Interviewer: A tryptophan stands out in this site, on a helix it shares with two arginines. The target is the GTP-dependent dephospho-CoA kinase of Pyrodictium sp., or possibly one domain of it, and the design is a 75-residue minibinder.

Target: MRCVFAENCTLILPSWLRRRLREPFLGSTVYPDLPYQLLALQDHVTVGDIVTNVAWRMGLRPRIAVYDCRSARREVACPKPPEDYRVYRVANPASTLTYRAMKLIDELVSRVLVFRDEFAAVVVDGEEDLIALYLAAKLPSHTLLVYGQPMLGVVVVDVDESVREAALTLLSCFELYCEC

Starting design: MKTPKTIEDKIEFVIELAEEEGQEKKVKQYKKILKKYQESGSIDVLKKLARKAQKEGNDSMYIFIKYLLEFHDKN

The two are predicted to dock like this:
Amino acid sequence: MRCVFAENCTLILPSWLRRRLREPFLGSTVYPDLPYQLLALQDHVTVGDIVTNVAWRMGLRPRIAVYDCRSARREVACPKPPEDYRVYRVANPASTLTYRAMKLIDELVSRVLVFRDEFAAVVVDGEEDLIALYLAAKLPSHTLLVYGQPMLGVVVVDVDESVREAALTLLSCFELYCEC
Amino acid sequence: MKTPKTIEDKIEFVIELAEEEGQEKKVKQYKKILKKYQESGSIDVLKKLARKAQKEGNDSMYIFIKYLLEFHDKN
Repeated sequence: MRCVFAENCTLILPSWLRRRLREPFLGSTVYPDLPYQLLALQDHVTVGDIVTNVAWRMGLRPRIAVYDCRSARREVACPKPPEDYRVYRVANPASTLTYRAMKLIDELVSRVLVFRDEFAAVVVDGEEDLIALYLAAKLPSHTLLVYGQPMLGVVVVDVDESVREAALTLLSCFELYCEC
Repeated sequence: MKTPKTIEDKIEFVIELAEEEGQEKKVKQYKKILKKYQESGSIDVLKKLARKAQKEGNDSMYIFIKYLLEFHDKN
């Protein structure tokens, strides 16, 4: 009957937006491979196992790396963060943005991108793709958001106010589920 | 598609999304919000529409209108 909205609430991707979210984000650039030279010069955040693994193998240091450990269930190793990364774990079921995931990202953007206190790895139990959209809404300007798009390549978004406003407007179309 | 920098831009952005995805009911709802906002020129109409959406249990519309109100307060 009475709901505790803030801590019980989850954003749910409505089915009518699924097709749009399979397209590269507006104003992004798609590369065939991870663009090392670009990423070496700018703060960046990776979302996904493949782009994160490639970035770390190349000696890049994403300020925040978000990935799932899905491969451990198939005897394929999870991405291994460098020792100076602080590791966080959060549940984020398919087609959702949970309150806890959104809160963790808000805190990490502050600690990692604003105060620069740490490098962070976020291991997602579930799916991480909508966390990329949330990061597009929250990252400070001049941060590169990097994720893989199946069949297309590596998508790079140079975050600015326009990117944040578009991402926030898309998120405002999500459904809200709050447990009572 | 233009960057949604104003309240009108944001409503037009979601209208275009809903049209592209064949969401006729949502298109009608968003167009009604746009029309009422344009006719009044006032944020107060959005406050009324948010209360109506909340009373009707239209949670997705409530969230959208609250987002517009928060954007207005920030800017």

How do they meet?

Designer: Every structure and outcome here is computed, and none is measured. The binder's first helix lies across the target's Trp16, Arg19 and Arg20 and a second helical stretch, Glu161 to Cys173. The binder's opening loop and fourth helix also touch that stretch. Each round is compared with the parent, the best design so far.

Interviewer: So if I introduce Thr3Asp, does binding go down?

Designer: Yes, it is predicted to drop sharply. Thr3, in the binder's opening loop, rests against the target's Ser162. With aspartate, the complex cannot be placed reliably. A negative charge may be unwelcome so near the target's Glu161 and Glu165. Thr3 stays.

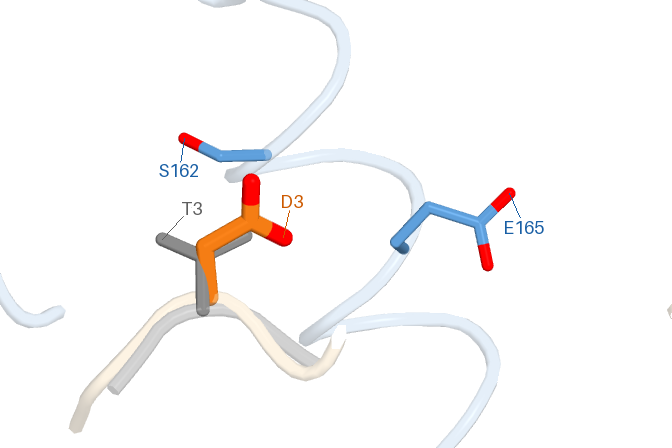
Thr3Asp near the target's Ser162 and Glu165, with the old side chain gray, the new one orange and target residues blue. The close-ups each come from a single predicted structure, whose polar contacts are dashed; the discussion ignores those that don't recur across predictions.

Interviewer: Lys5Leu: good idea or bad idea for binding?

Designer: Good idea; predicted affinity rises. Lys5, in the same loop, only grazes the target's Ser162. Leucine settles against Glu161 and Glu165, probably using the greasy carbon stems of those glutamates. The binder's Met1 loses touch with the target's Leu26, but the variant becomes the parent.

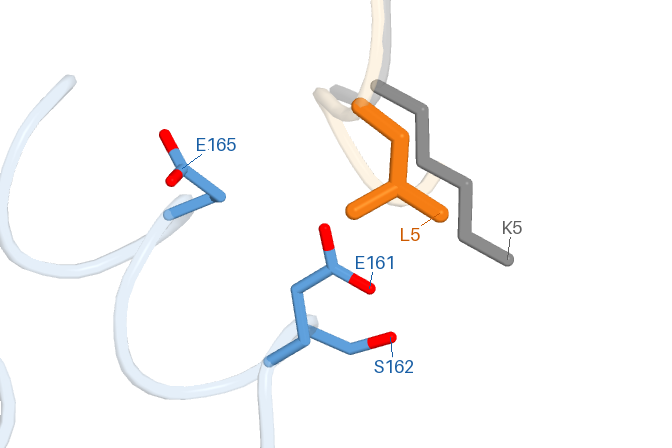
Lys5Leu beside the target's Glu161, Ser162 and Glu165.

Interviewer: Is Glu20Ala expected to keep, gain or lose binding?

Designer: It is expected to lose a great deal. Glu20, on the binder's first helix, forms a salt bridge with the target's Arg20, and alanine has neither the charge nor the reach. The binder's Lys10 also loses its hydrogen bond to Thr169, and its Leu17 leaves Trp16, so the bridge may steady the whole helix. The edit is dropped.

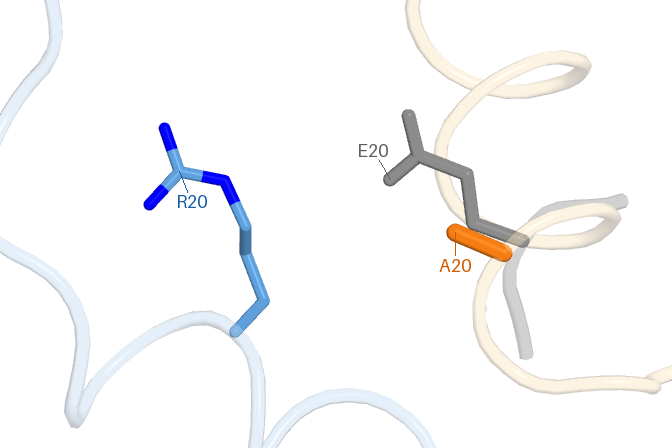
Glu20Ala opposite the target's Arg20.

Interviewer: How does Glu21Asp change affinity?

Designer: It lowers predicted affinity steeply. The binder's Glu21, also on the first helix, lies against the target's Trp16 and Arg19 and pairs with that arginine's charge. Aspartate leaves no trustworthy binding arrangement. It has the same charge but one carbon fewer, which suggests that reach matters. Glu21 stays.

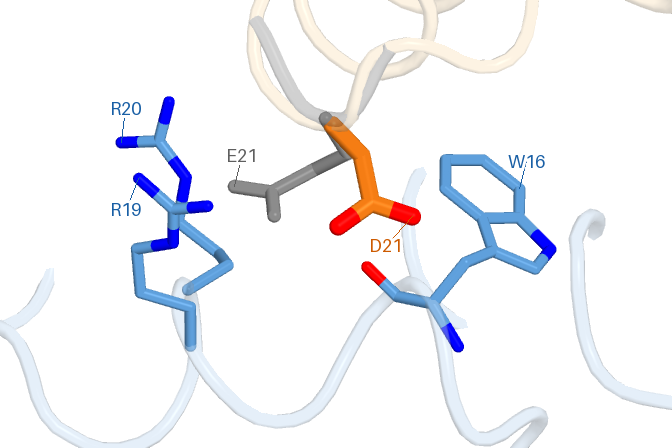
Glu21Asp laid onto the parent's pose, with the target's Trp16, Arg19 and Arg20.

Interviewer: Relative to the parent, is Phe64Met a tighter or a looser binder?

Designer: Much looser, by prediction. Phe64, on the fourth helix, only brushes the target's Ser172, yet with methionine the docking becomes uncertain. So faint a contact does not explain that; perhaps the ring supports the binder's own fold. The parent stands.

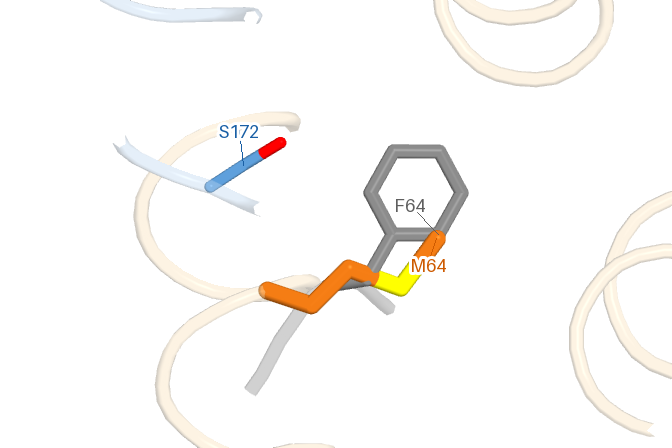
Phe64Met near the target's Ser172.

Interviewer: If I introduce Leu17Gln+Ala18Gly+Glu20Thr, does binding go down?

Designer: Yes, the predicted fall is large. All three sit on the first helix. The binder's Leu17 nestles among the target's Trp16, Leu17 and Arg20, Ala18 skims Trp16, and Glu20 bridges to Arg20. The variant has no dependable pose and is discarded. It makes a greasy contact polar, adds a helix-loosening glycine and removes a charge, so the blame cannot be assigned.

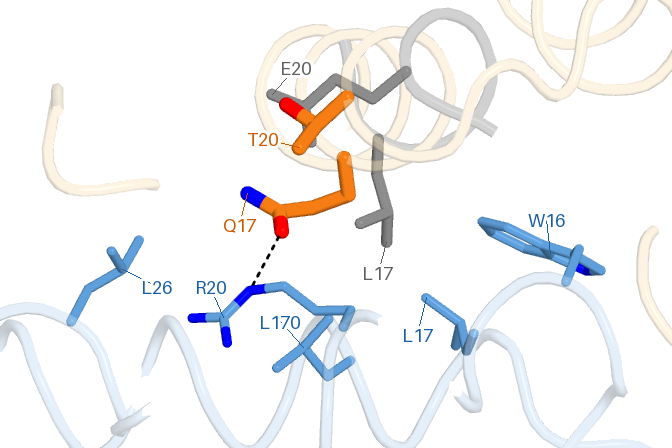
Leu17Gln and Glu20Thr with the target's Trp16, Leu17, Arg20, Leu26 and Leu170.

Interviewer: Is Leu17Asp a good idea or a bad one?

Designer: Bad idea; modelled binding collapses. The leucine's contacts with the target's Trp16, Leu17 and Arg20 give way to an unresolved complex. Even with an arginine nearby, this largely hydrophobic patch seems a costly place to bury a charge. The binder keeps Leu17.

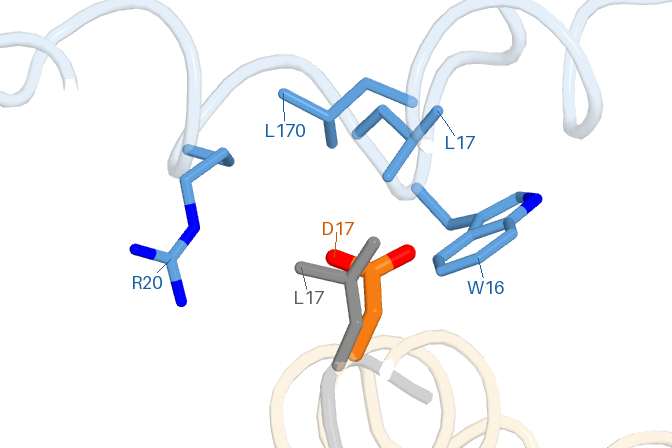
Leu17Asp laid onto the parent's pose, with the target's Trp16, Leu17, Arg20 and Leu170.

Interviewer: Should Phe13Leu keep, gain or lose binding?

Designer: It is predicted to lose heavily. Phe13, on the first helix, covers the target's Thr169 and Leu170, while the leucine variant finds no convincing fit. Both are hydrophobic, so the ring's size or flat shape probably counts. Phe13 stays.

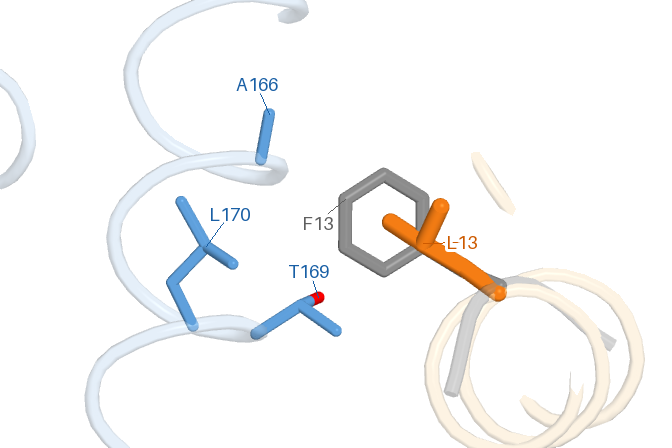
Phe13Leu against the target's Ala166, Thr169 and Leu170.

Interviewer: What does Gln54Glu do to affinity?

Designer: It raises it, in the prediction. Position 54 is on the third helix, and neither side chain makes lasting contact with the target, so contacts do not explain the gain. The new charge might help the binder's own helix. This variant is now the parent.

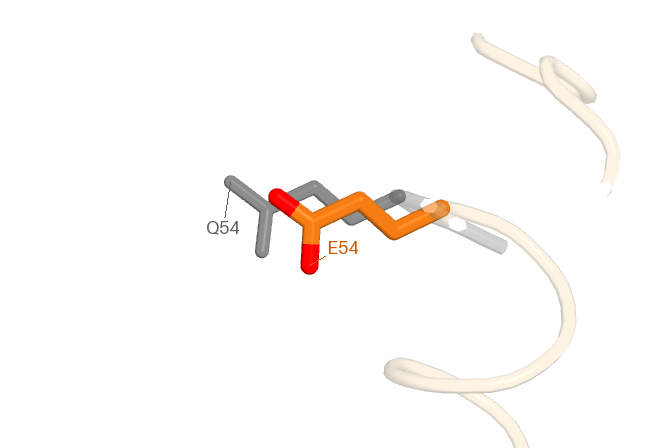
Gln54Glu, with no target residue close enough to be drawn.

Interviewer: Is Gln23Glu+Tyr30Phe+Asp59Gln tighter or looser than that parent?

Designer: Looser, as computed. The binder's loop residue 23 touches the target's Trp16 before and after. On the second helix, Tyr30 grazes Trp16 and Cys173, whereas phenylalanine grazes only Trp16. On the fourth, Asp59 has no regular partner, while glutamine meets Leu176 and hydrogen-bonds to its backbone. The set fares worse despite those new contacts, with no edit isolated as the cause, and none is kept.

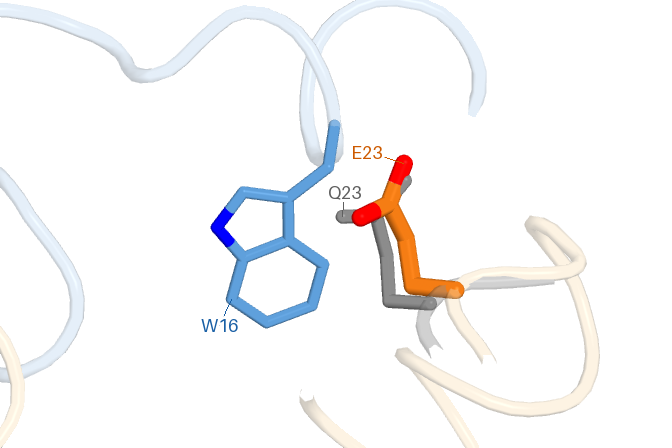
Gln23Glu beside the target's Trp16.

Interviewer: And if I introduce Leu5Lys, does binding go down?

Designer: Yes, predicted binding drops a long way. Leu5 lies against the target's Glu161 and Glu165, and the restored lysine holds on to neither. Opposite charges look attractive on paper, but a flexible lysine may prefer water. This supports the earlier reading that nonpolar contact pays here, and Leu5 stays.

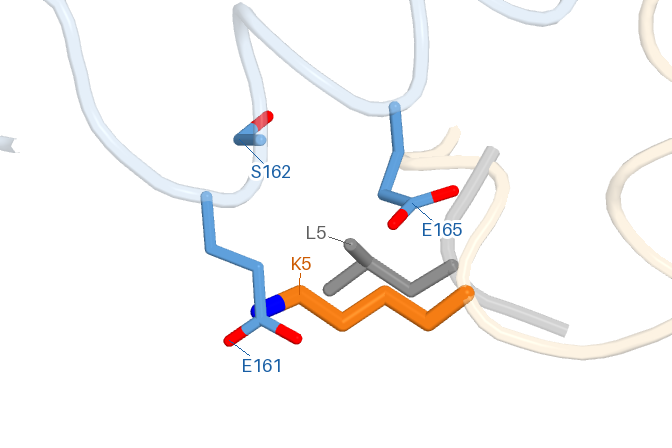
Leu5Lys beside the target's Glu161, Ser162 and Glu165.

Interviewer: Tyr67His: good idea or bad?

Designer: Neither, really; predicted binding holds about steady. On the fourth helix, both rings sit against the target's Leu168, Thr169 and Ser172 and hydrogen-bond to Thr169. Elsewhere, the binder's Met1 reaches Arg20, Ile63 meets Ser172 and Lys74 bridges to Glu165, while its Leu17 loses Leu170. With no clear gain, the parent is unchanged.

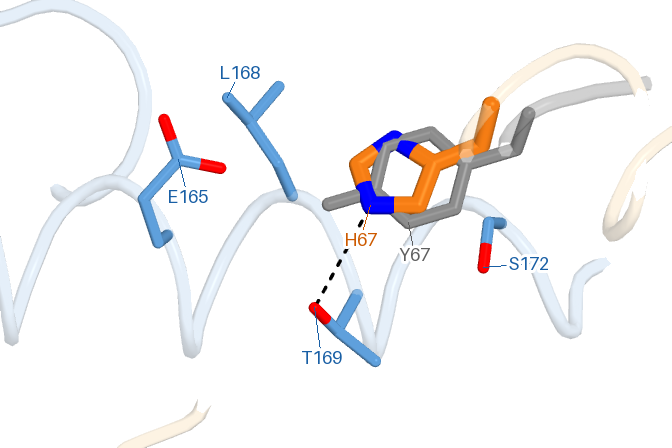
Tyr67His with the target's Glu165, Leu168, Thr169 and Ser172.

Interviewer: Is Tyr67Phe expected to keep, gain or lose binding?

Designer: The expectation is a large loss. Phenylalanine is tyrosine without the hydroxyl, so it cannot make the hydrogen bond to the target's Thr169, and the binder's placement becomes doubtful. Since histidine keeps that bond and is tolerated, the position seems to need a ring with a polar group. The edit is dropped.

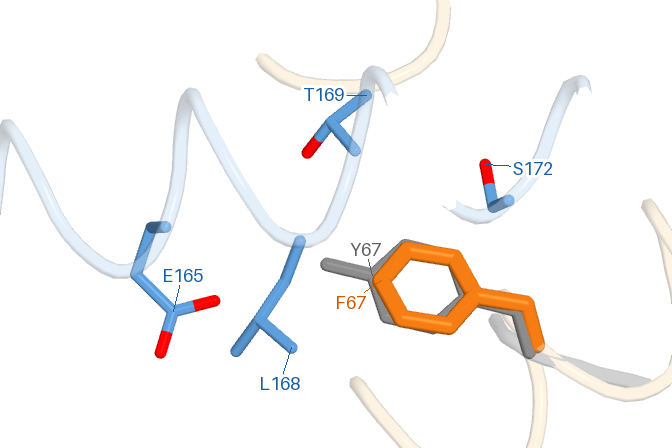
Tyr67Phe laid onto the parent's pose, with the target's Glu165, Leu168, Thr169 and Ser172.

Interviewer: How does Ile63Met+Tyr67His+Asn75Gln change affinity?

Designer: Predicted affinity goes up. On the fourth helix, Ile63 only skims the target's Ser172, Phe174 and Leu176, whereas the longer methionine rests properly on Leu176. His67 preserves the tyrosine's contacts, and position 75, at the binder's tail, stays clear of the target. The binder's Leu5 gains Ser162, and Lys10 adds contact with Glu165, including a backbone hydrogen bond, though its Leu17 loses Leu170. Histidine alone is about neutral, so methionine is a plausible contributor, but it is not tested by itself. All three edits enter the parent.

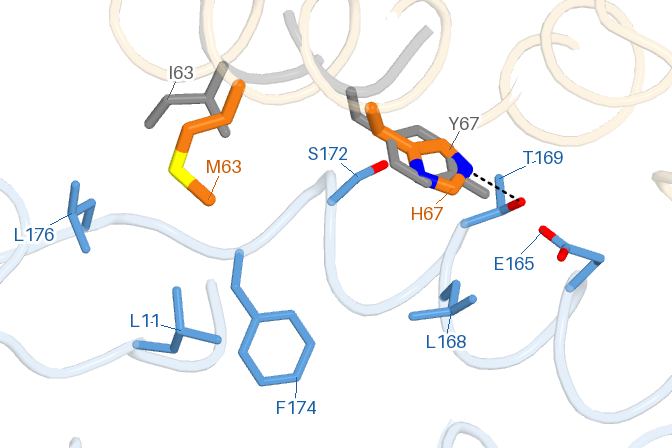
Tyr67His and Ile63Met with the target's Leu11, Glu165, Leu168, Thr169, Ser172, Phe174 and Leu176.

Interviewer: Against that parent, is Ile43Leu+Met63Ile+His67Asn tighter or looser?

Designer: Far looser, the prediction says. Position 43, on the third helix, is away from the target either way. Isoleucine at 63 still touches the target's Leu176 and adds Ser172. Asparagine at 67 keeps only Ser172, giving up Leu168 and Thr169 along with the hydrogen bond, and the binder's Lys74 loses its bridge to Glu165. Losing the ring is a reasonable suspect, though the edits are not separated. None carries forward.

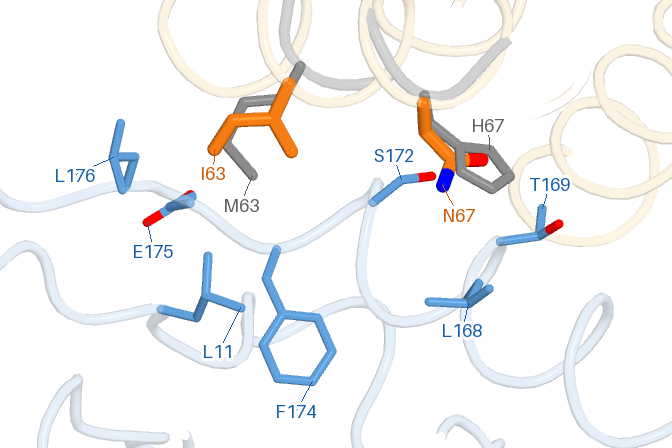
Met63Ile and His67Asn with the target's Leu11, Leu168, Thr169, Ser172, Phe174, Glu175 and Leu176.

Interviewer: If I introduce Glu20Tyr, does binding go down?

Designer: Yes, it drops in the prediction. Tyrosine gives up the salt bridge to the target's Arg20, instead lying along Arg19, Arg20 and Glu23, with hydrogen bonds to Glu23 and, through backbone, Arg19. The binder's Leu17 regains Leu170, and Glu21 picks up the target's Leu17 and the Arg20 backbone but loses its own bridge to Arg19. The new contacts apparently cannot replace the charge pairs, so Glu20 stays.

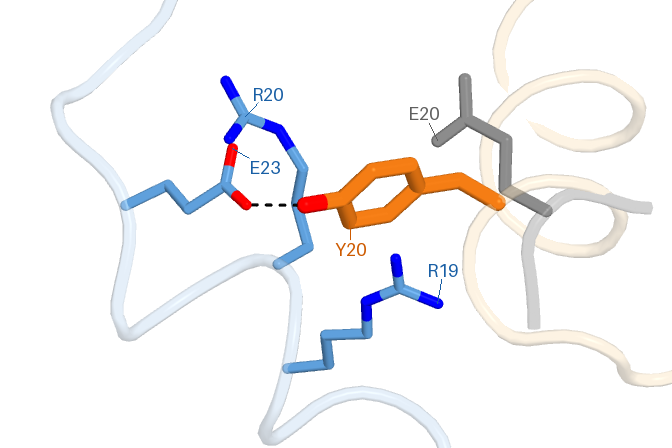
Glu20Tyr with the target's Arg19, Arg20 and Glu23.

Interviewer: Is Asp59Gln by itself a good idea or a bad one?

Designer: Neither; computed binding is about the same. In this parent, the fourth helix's Asp59 lies against the target's Arg2 in a salt bridge. Glutamine hydrogen-bonds to Arg2 instead, and also touches Leu176 and bonds to its backbone. The exchange looks roughly even, and Asp59 remains.

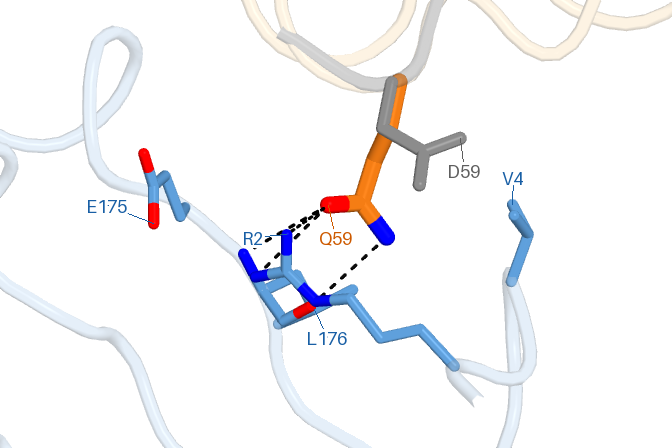
Asp59Gln with the target's Arg2, Val4, Glu175 and Leu176.

Interviewer: Which design comes out best overall?

Designer: The one carrying Lys5Leu+Gln54Glu+Ile63Met+Tyr67His+Asn75Gln. It is predicted to bind far better than the start, with a confidently modelled interface.

Final design: MKTPLTIEDKIEFVIELAEEEGQEKKVKQYKKILKKYQESGSIDVLKKLARKAEKEGNDSMYMFIKHLLEFHDKQ

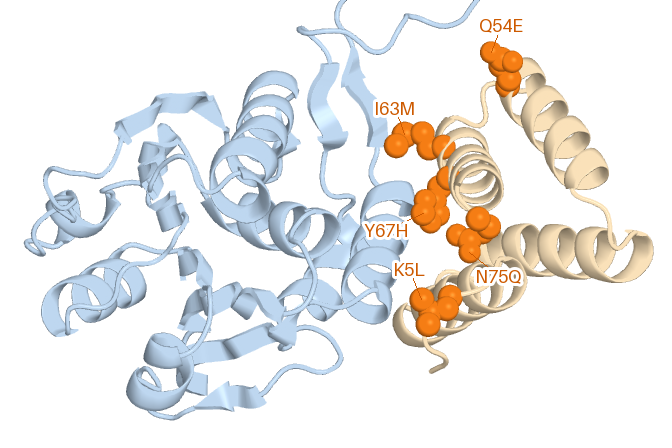
The whole final complex, with the target pale blue, the binder pale orange and side chains that differ from the start as orange spheres.

Interviewer: What does this target want from a binder?

Designer: On the binder's first helix, the predictions favor an aromatic ring at 13 over the target's Thr169 and Leu170, a hydrophobic leucine at 17 beside Trp16, and full-length glutamates at 20 and 21 facing Arg20 and Arg19. Lys10 links Glu165 and Thr169, though no edit tests it. In the opening loop, they favor threonine over aspartate at 3 and leucine over lysine at 5.

On the fourth helix, they favor a ring at 67 that can hydrogen-bond to Thr169, either tyrosine or histidine, and phenylalanine at 64. Position 59 accepts aspartate or glutamine. Methionine at 63 has support only in combination, and glutamate at 54 helps without touching the target.

The predictions argue against putting charge at 3, 5 or 17, shortening or neutralizing the glutamates that face the arginines, and giving up the rings at 13 and 64 or the hydrogen bond at 67.